Designing a nanobody against a Bacillus DUF2508 protein

A helical phenylalanine, set among acidic and basic neighbours, is the most distinctive residue at this site on a DUF2508 domain-containing protein from Bacillus. The binder is a nanobody of 124 residues.

The target sequence, possibly one domain of the protein, is: MKKNLATLLEERKRSQSQLDKNEVILIKDAIEEFSHREEFEPAFYLQRFLSYHELSSRWGWLLVEKFLAYVRREEKKLSAFR

The starting nanobody is: EVQLVESGGGVVQPGGSLRLSCAASGFTFSISSMYWYRQAAGIERELIASISSSGRINYVDSVKGRFTISRDNSENTMYLQMNSLRAEDTGLYYCAALIVTYDRRVGLPIILYWGQGTLVTVSS

Co-folded model of the target and the binder:
């Protein structure tokens, strides 16, 4: 069974709903993994998203948009490689 | 291919101990966050313990002080030491990993994968 974090964030943005405690843990862990991979752009977007989200600020969803755009760019690079 | 294989489940009396193992392959274990979930009958799968790639650990309150999560990156293995087991700890225990990859054969990036689970039964 699989769950995609980008899909989770897209759904939360669409519904403007709060992340639960376990979902916040997953986002923090993803920030660490991106940092280990030296992918600082997505790590920054997720860090800023969590800051705004903790304040219940709708501005956080703009960071989710930037994060999702990054993911789509990386997926496109793999498709072009093939 | 990502594989997560749990082992160590069994039947134990209340107050007893068990150690679960999760053997991982098909991804870079040392940079992935790892998780234990459990599922009791009629209940949604719940996160009970996590250990990030940097060693940051979280537990749900119901297992704090009784369960210890650990990992051995040289063996690509995560563990859950379960002490002072109670009847309410009965359930199917799943290993899980958070994986970042852009390889389309593995799937979409930033995927939480679960294993098949190992059964723990605590009965008097």

Every structure, and every verdict on whether binding rises, falls or holds, is computed rather than measured. Numbering runs sequentially along each chain and follows no antibody scheme. Replacements are always in the binder, whose binding loops are CDR1, CDR2 and CDR3.

Problem 1. The first trial combines S32V in CDR1 with V100F and R104A in CDR3. S32 grazes target E33, V100 rests on target E33, F34 and R37, and R104 meets target E75 and hydrogen-bonds to S79. What follows?

Solution. The variant scores far below the start and is dropped. It has no reliable pose, so its contacts cannot show which replacement is responsible.

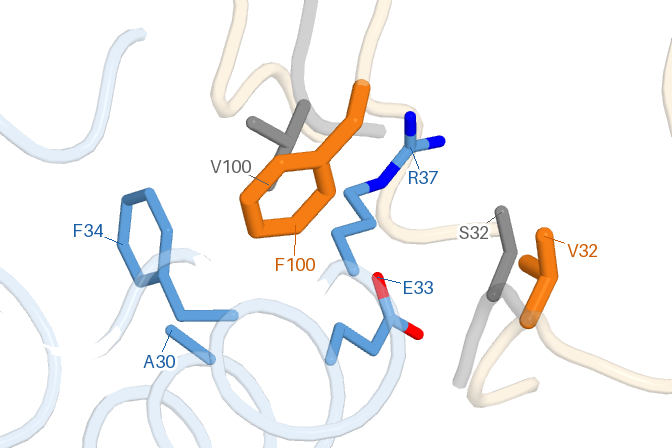
V100F and S32V near target E33, F34 and R37, with old side chains gray, new ones orange and target residues blue. Throughout, dashed lines are the polar contacts of just the one model drawn; a bond that most other predictions lack is treated as absent in the text.

Problem 2. L98 in CDR3 lies against target D29 and A30. What does L98K do?

Solution. The modelled interaction gets much weaker, and no dependable pose emerges. Although an aspartate is nearby, this spot probably needs nonpolar packing, and burying a lysine's charge may cost too much.

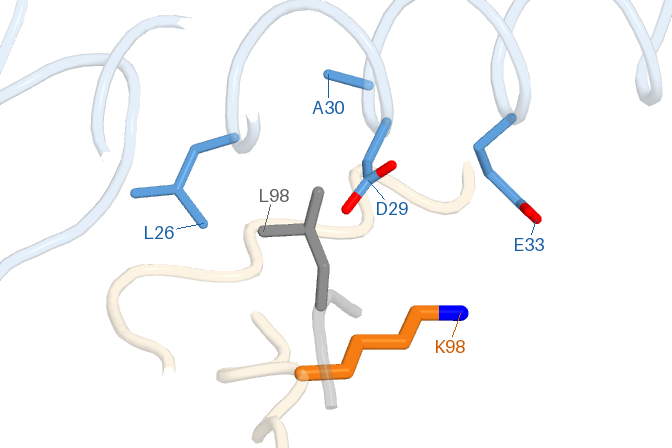
L98K beside target L26, D29, A30 and E33.

Problem 3. Y102 in CDR3 hydrogen-bonds to target E39 and touches E74 and L78. How does Y102M fare?

Solution. It is predicted to be harmless but no improvement, so tyrosine stays. Methionine settles against target Y70 and E74, packing that may offset the missing hydrogen bond.

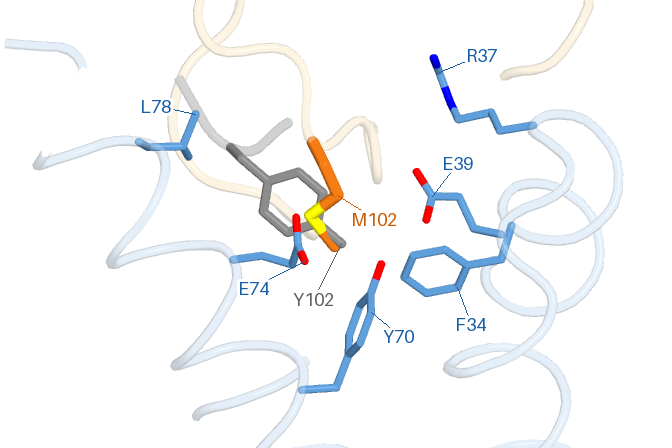
Y102M among target E39, Y70, E74 and L78.

Problem 4. S33 in CDR1 sits against target D29. What happens when S33A removes its hydroxyl?

Solution. The variant is a better predicted binder and becomes the best design so far. Alanine keeps the contact, and binder V100 gains a backbone hydrogen bond to target E33. The hydroxyl may have been shielded from water without a good partner in return.

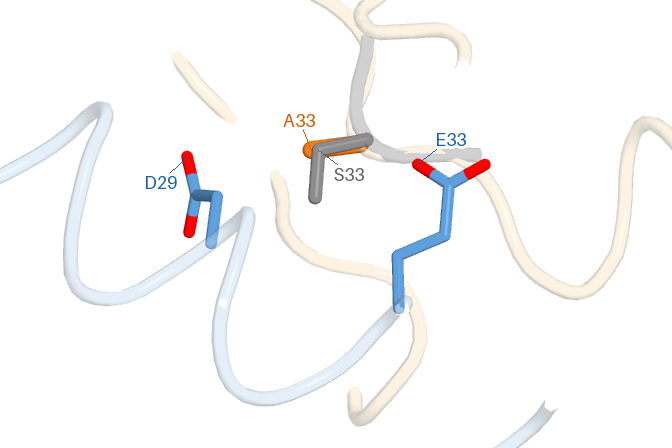
S33A next to target D29 and E33.

Problem 5. S32V and V100F return, now with P109S in CDR3. S32 skims target E33, V100 touches target F34 and has backbone hydrogen bonds to E33 and R37, and P109 leans on target V71. What is the result?

Solution. The set is predicted to be helpful and is carried forward. F100 loses those hydrogen bonds but spans target A30, E33, F34 and R37, and binder L108 now reaches F34 too. V32 and S109 make only glancing contact. Fuller coverage of F34 is a plausible reason, but no replacement is isolated. The contrast with the first trial could reflect S33A, P109S or keeping R104.

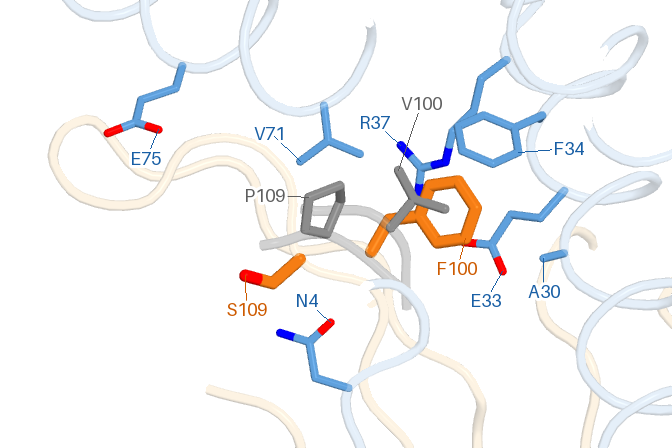
V100F and P109S with target N4, A30, F34, R37 and V71.

Problem 6. I31 in CDR1 rests on target H36 and R37, while R104 and L112 in CDR3 make backbone hydrogen bonds with target S79 and K3, respectively. How do I31W, R104Q and L112Y compare?

Solution. They underperform badly in silico and are discarded. W31 keeps the same partners, Q104 only brushes the target, and Y112 meets target L26. Binder Y35 loses its packing against target L26 and D29, which suggests that the added bulk disturbs it.

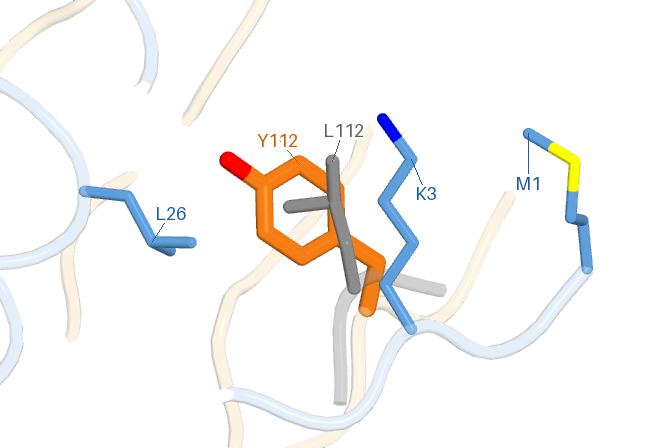
L112Y near target M1, K3 and L26.

Problem 7. In CDR3, F100 covers the patch around target F34, S109 grazes target N4, and I111 contacts target K2 and N4. What comes of F100L, S109G and I111P?

Solution. This is a poorer predicted binder and is not kept. L100 does not reach target A30, binder L108 leaves target F34, and G109 and P111 hardly engage. Thinner packing may explain the decline, though glycine and proline also alter backbone flexibility.

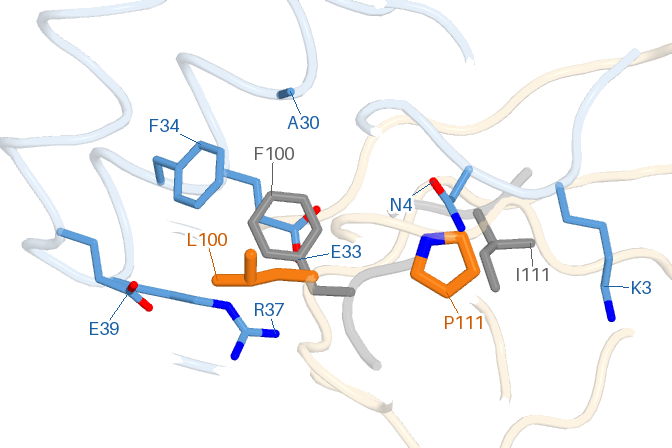
F100L and I111P with target K3, N4, A30 and F34.

Problem 8. Also in CDR3, T101 has no lasting target contact, D103 skims target L78, and I111 lies on target K2 and N4. What about T101R, D103G and I111F?

Solution. The modelled interaction gets stronger, making this the best design so far. R101 and G103 have no stable target partners, F111 rests on target N4, and binder L112 loses its backbone bond to target K3. These contacts do not explain the gain. A more positive loop might suit the site's many acidic residues.

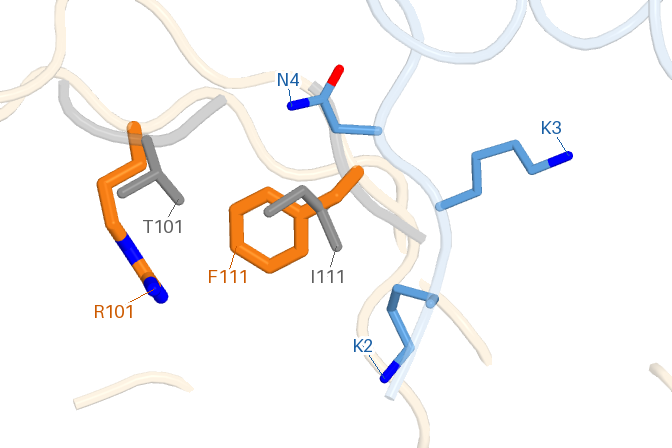
I111F and T101R, with target K2, K3 and N4.

Problem 9. I31 sits against target H36 and R37. What does I31A do alone?

Solution. It is predicted to be very harmful, so isoleucine stays. Alanine merely grazes target E33, and binder S53 and S54 in CDR2 lose hydrogen bonds to target E32. Isoleucine's packing seems to help position the neighbouring loop as well.

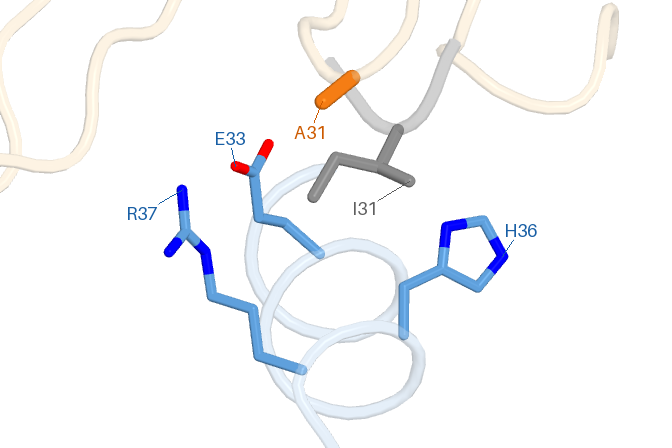
I31A beside target E33, H36 and R37.

Problem 10. N58 in CDR2 touches target I25. In CDR3, R105 brushes target E75 and S79, and G107 brushes target V71 and E75. How do N58M, R105D and G107R fare?

Solution. They score far below the best design so far and yield no trustworthy pose. Aspartate may be repelled by target E75, or arginine may not fit in glycine's place, but the trial cannot separate these causes.

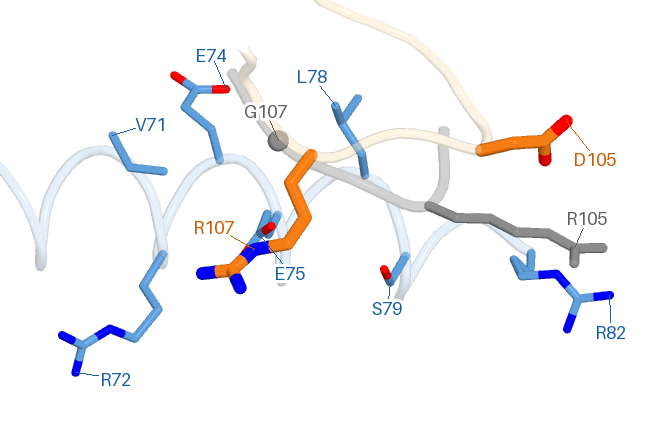
G107R and R105D, laid onto the earlier design's pose, near target V71, E75 and S79.

Problem 11. S53 hydrogen-bonds to target E32 and H36, G107 lies lightly on target V71 and E75, and L112 contacts target L26. What follows from S53N, G107W and L112D?

Solution. The result is a much poorer predicted binder with an uncertain pose, and it is dropped. Disturbed hydrogen bonding, a crowded loop and a charge against the target's leucine are all possible reasons.

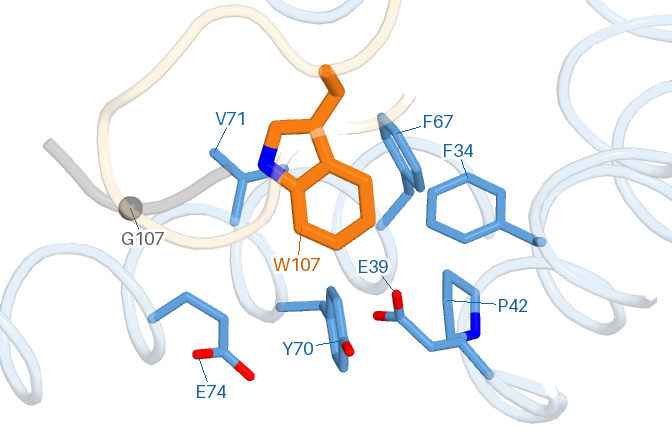
G107W, laid onto the earlier design's pose, among target F34, F67, Y70 and V71.

Problem 12. Y35 in CDR1 lies against target L26 and D29 and hydrogen-bonds to the latter. What is the effect of Y35F?

Solution. The modelled interaction weakens sharply, so tyrosine is retained. The variant cannot be placed with confidence. Because only a hydroxyl is removed, its bond to target D29 is probably important. Unlike the hydroxyl of binder S33, this one has a clear partner.

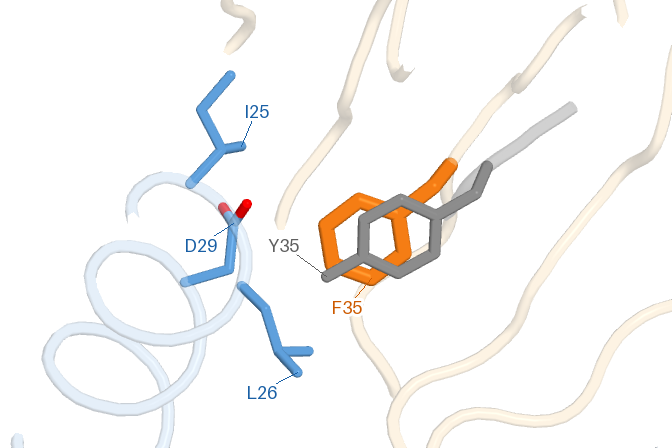
Y35F next to target I25, L26 and D29.

Problem 13. G107 makes only slight contact with target V71 and E75. How does G107L perform by itself?

Solution. It greatly underperforms in silico, and glycine stays. L107 reaches target F34, but binder L108 loses that contact and F111 leaves target N4, while binder R104 and V106 move against target L78. The loop apparently rearranges to fit a side chain. A need for glycine's size or flexibility would also fit the trials containing G107R and G107W.

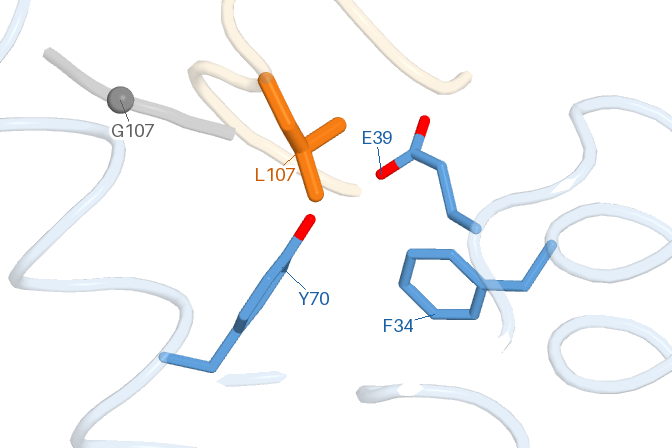
G107L near target F34, E39 and Y70, with the old binder laid onto the new pose.

Problem 14. I31 contacts target H36 and R37, Y35 engages target L26 and D29, and R104 now just grazes target L78. What do I31P, Y35R and R104Y produce?

Solution. The combination is predicted to be highly harmful and is set aside, with no clear pose. Arginine could in principle pair with target D29, but it probably cannot reproduce tyrosine's geometry, and proline may distort CDR1.

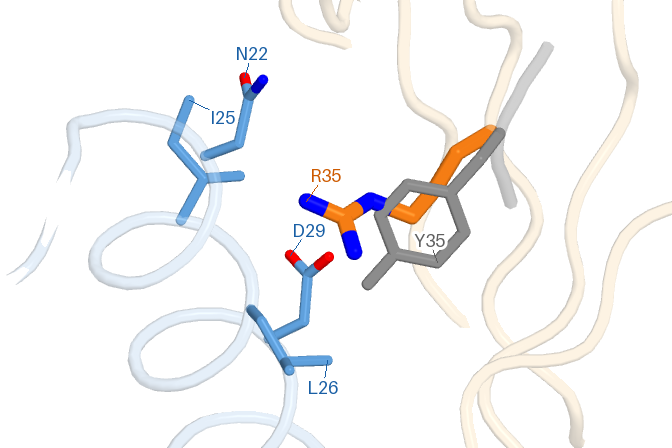
Y35R beside target N22, I25, L26 and D29.

Problem 15. F100 and I110 in CDR3 both touch target F34, and I110 also rests on target L5 and pairs with its backbone. G103 has no regular partner. What happens with F100Q, G103Y and I110N?

Solution. The variant scores far below the best design so far and lacks a convincing pose. Polar amides are likely poor substitutes for the hydrophobic side chains around target F34, although G103Y may contribute.

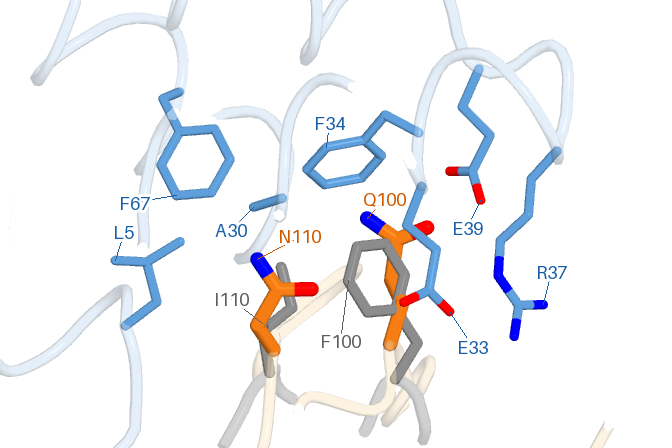
I110N and F100Q, laid onto the earlier design's pose, with target L5, A30, F34 and F67.

Problem 16. F100 spans target A30, E33, F34 and R37, R101 has no lasting contact, and Y102 hydrogen-bonds to target E39. How do F100V, R101G and Y102G compare?

Solution. The modelled interaction becomes far weaker, and the set is rejected. Valine regains backbone bonds to target E33 and R37 but packs less widely, and G102 loses the bond to target E39. Binder L108 and S109 find new contacts, which seemingly cannot offset smaller side chains and a looser loop.

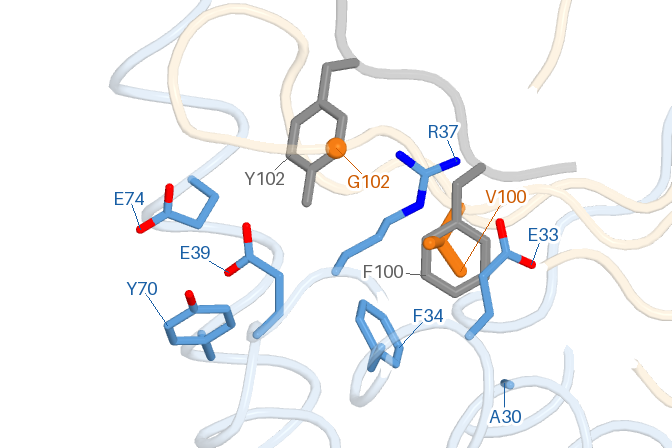
F100V and Y102G with target A30, F34, R37 and E39.

Problem 17. V32 skims target E33, L108 sits on target F34, and L112 meets target L26. What do V32A, L108I and L112F do?

Solution. They make a far poorer predicted binder and are not kept. No reliable pose is available to explain why. All the side chains stay nonpolar, so shape probably matters at one or more of these positions.

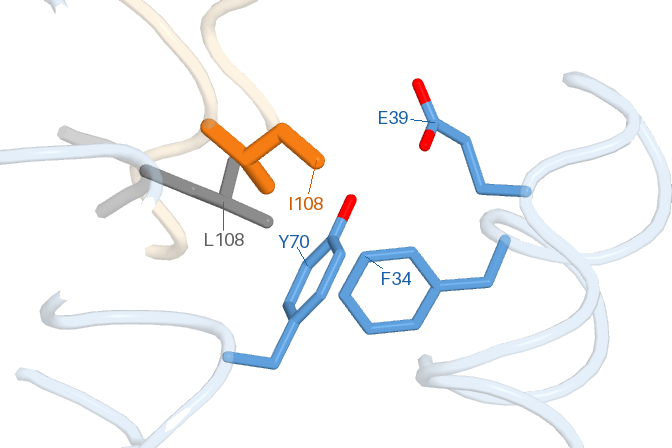
L108I near target F34, E39 and Y70.

Problem 18. I31 leans on target H36 and R37, while Y35 and Y102 hydrogen-bond to target D29 and E39, respectively. What results from I31A, Y35T and Y102L?

Solution. This variant underperforms severely in silico, has no settled pose and is dropped. That is consistent with the separate trials of I31A and of removing the Y35 hydroxyl, so little can be inferred about Y102L.

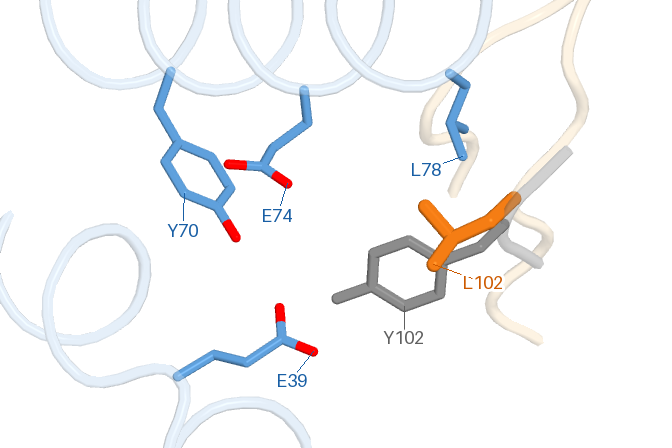
Y102L among target E39, Y70, E74 and L78.

Problem 19. I31 touches target H36 and R37, G103 has no persistent contact, and V106 in CDR3 brushes target E75. How do I31Y, G103I and V106Y fare?

Solution. They are predicted to be strongly harmful and are discarded. Y31 keeps the same partners, I103 finds none, and Y106 grazes target V71 and R72. Binder Y102 loses its bond to target E39, but Y102M tolerates that loss, so the contacts give no clear explanation.

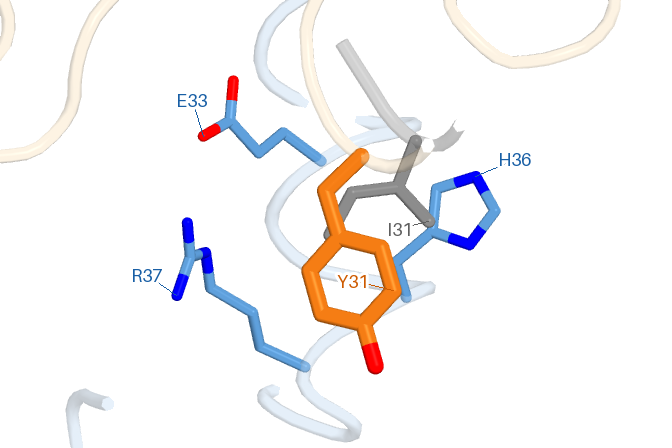
I31Y beside target E33, H36 and R37.

The best design overall comes from trial 8 and carries S32V, S33A, V100F, T101R, D103G, P109S and I111F. It is a far better predicted binder than the start, with a confidently modelled interface.

Its sequence is: EVQLVESGGGVVQPGGSLRLSCAASGFTFSIVAMYWYRQAAGIERELIASISSSGRINYVDSVKGRFTISRDNSENTMYLQMNSLRAEDTGLYYCAALIFRYGRRVGLSIFLYWGQGTLVTVSS

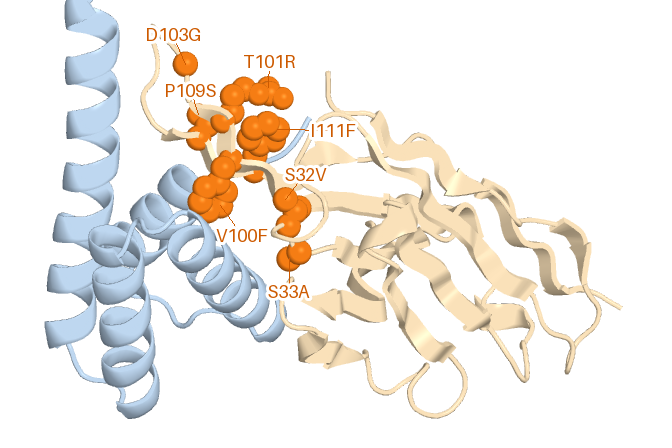
The whole final complex, with the target pale blue, the binder pale orange and side chains that differ from the start as orange spheres.

Along the target's acidic helix, the predictions favor well-placed polar groups. Binder Y35 hydrogen-bonds to target D29, binder S52, S53 and S54 bond to target E32, and binder R56 forms salt bridges with both acids. Beside them, the favored binder residues are nonpolar: a small alanine at 33, isoleucine at 31 against target H36 and R37, and leucine at 98 against target D29 and A30.

Around target F34, the predictions favor a hydrophobic cover of binder F100, L108 and I110, with glycine kept at 107. Binder F111 and L112 extend the interface to target N4 and L26. Apart from the glycine, support for these choices comes from combined replacements. Position 102 accepts methionine as well as tyrosine.

The clearest things to avoid in the binder are lysine at 98, alanine at 31, loss of the hydroxyl at 35 and a bulky side chain at 107. Combinations that shrink residue 100, make 100 and 110 polar, or put large rings at 31 or 112 are also predicted to weaken binding.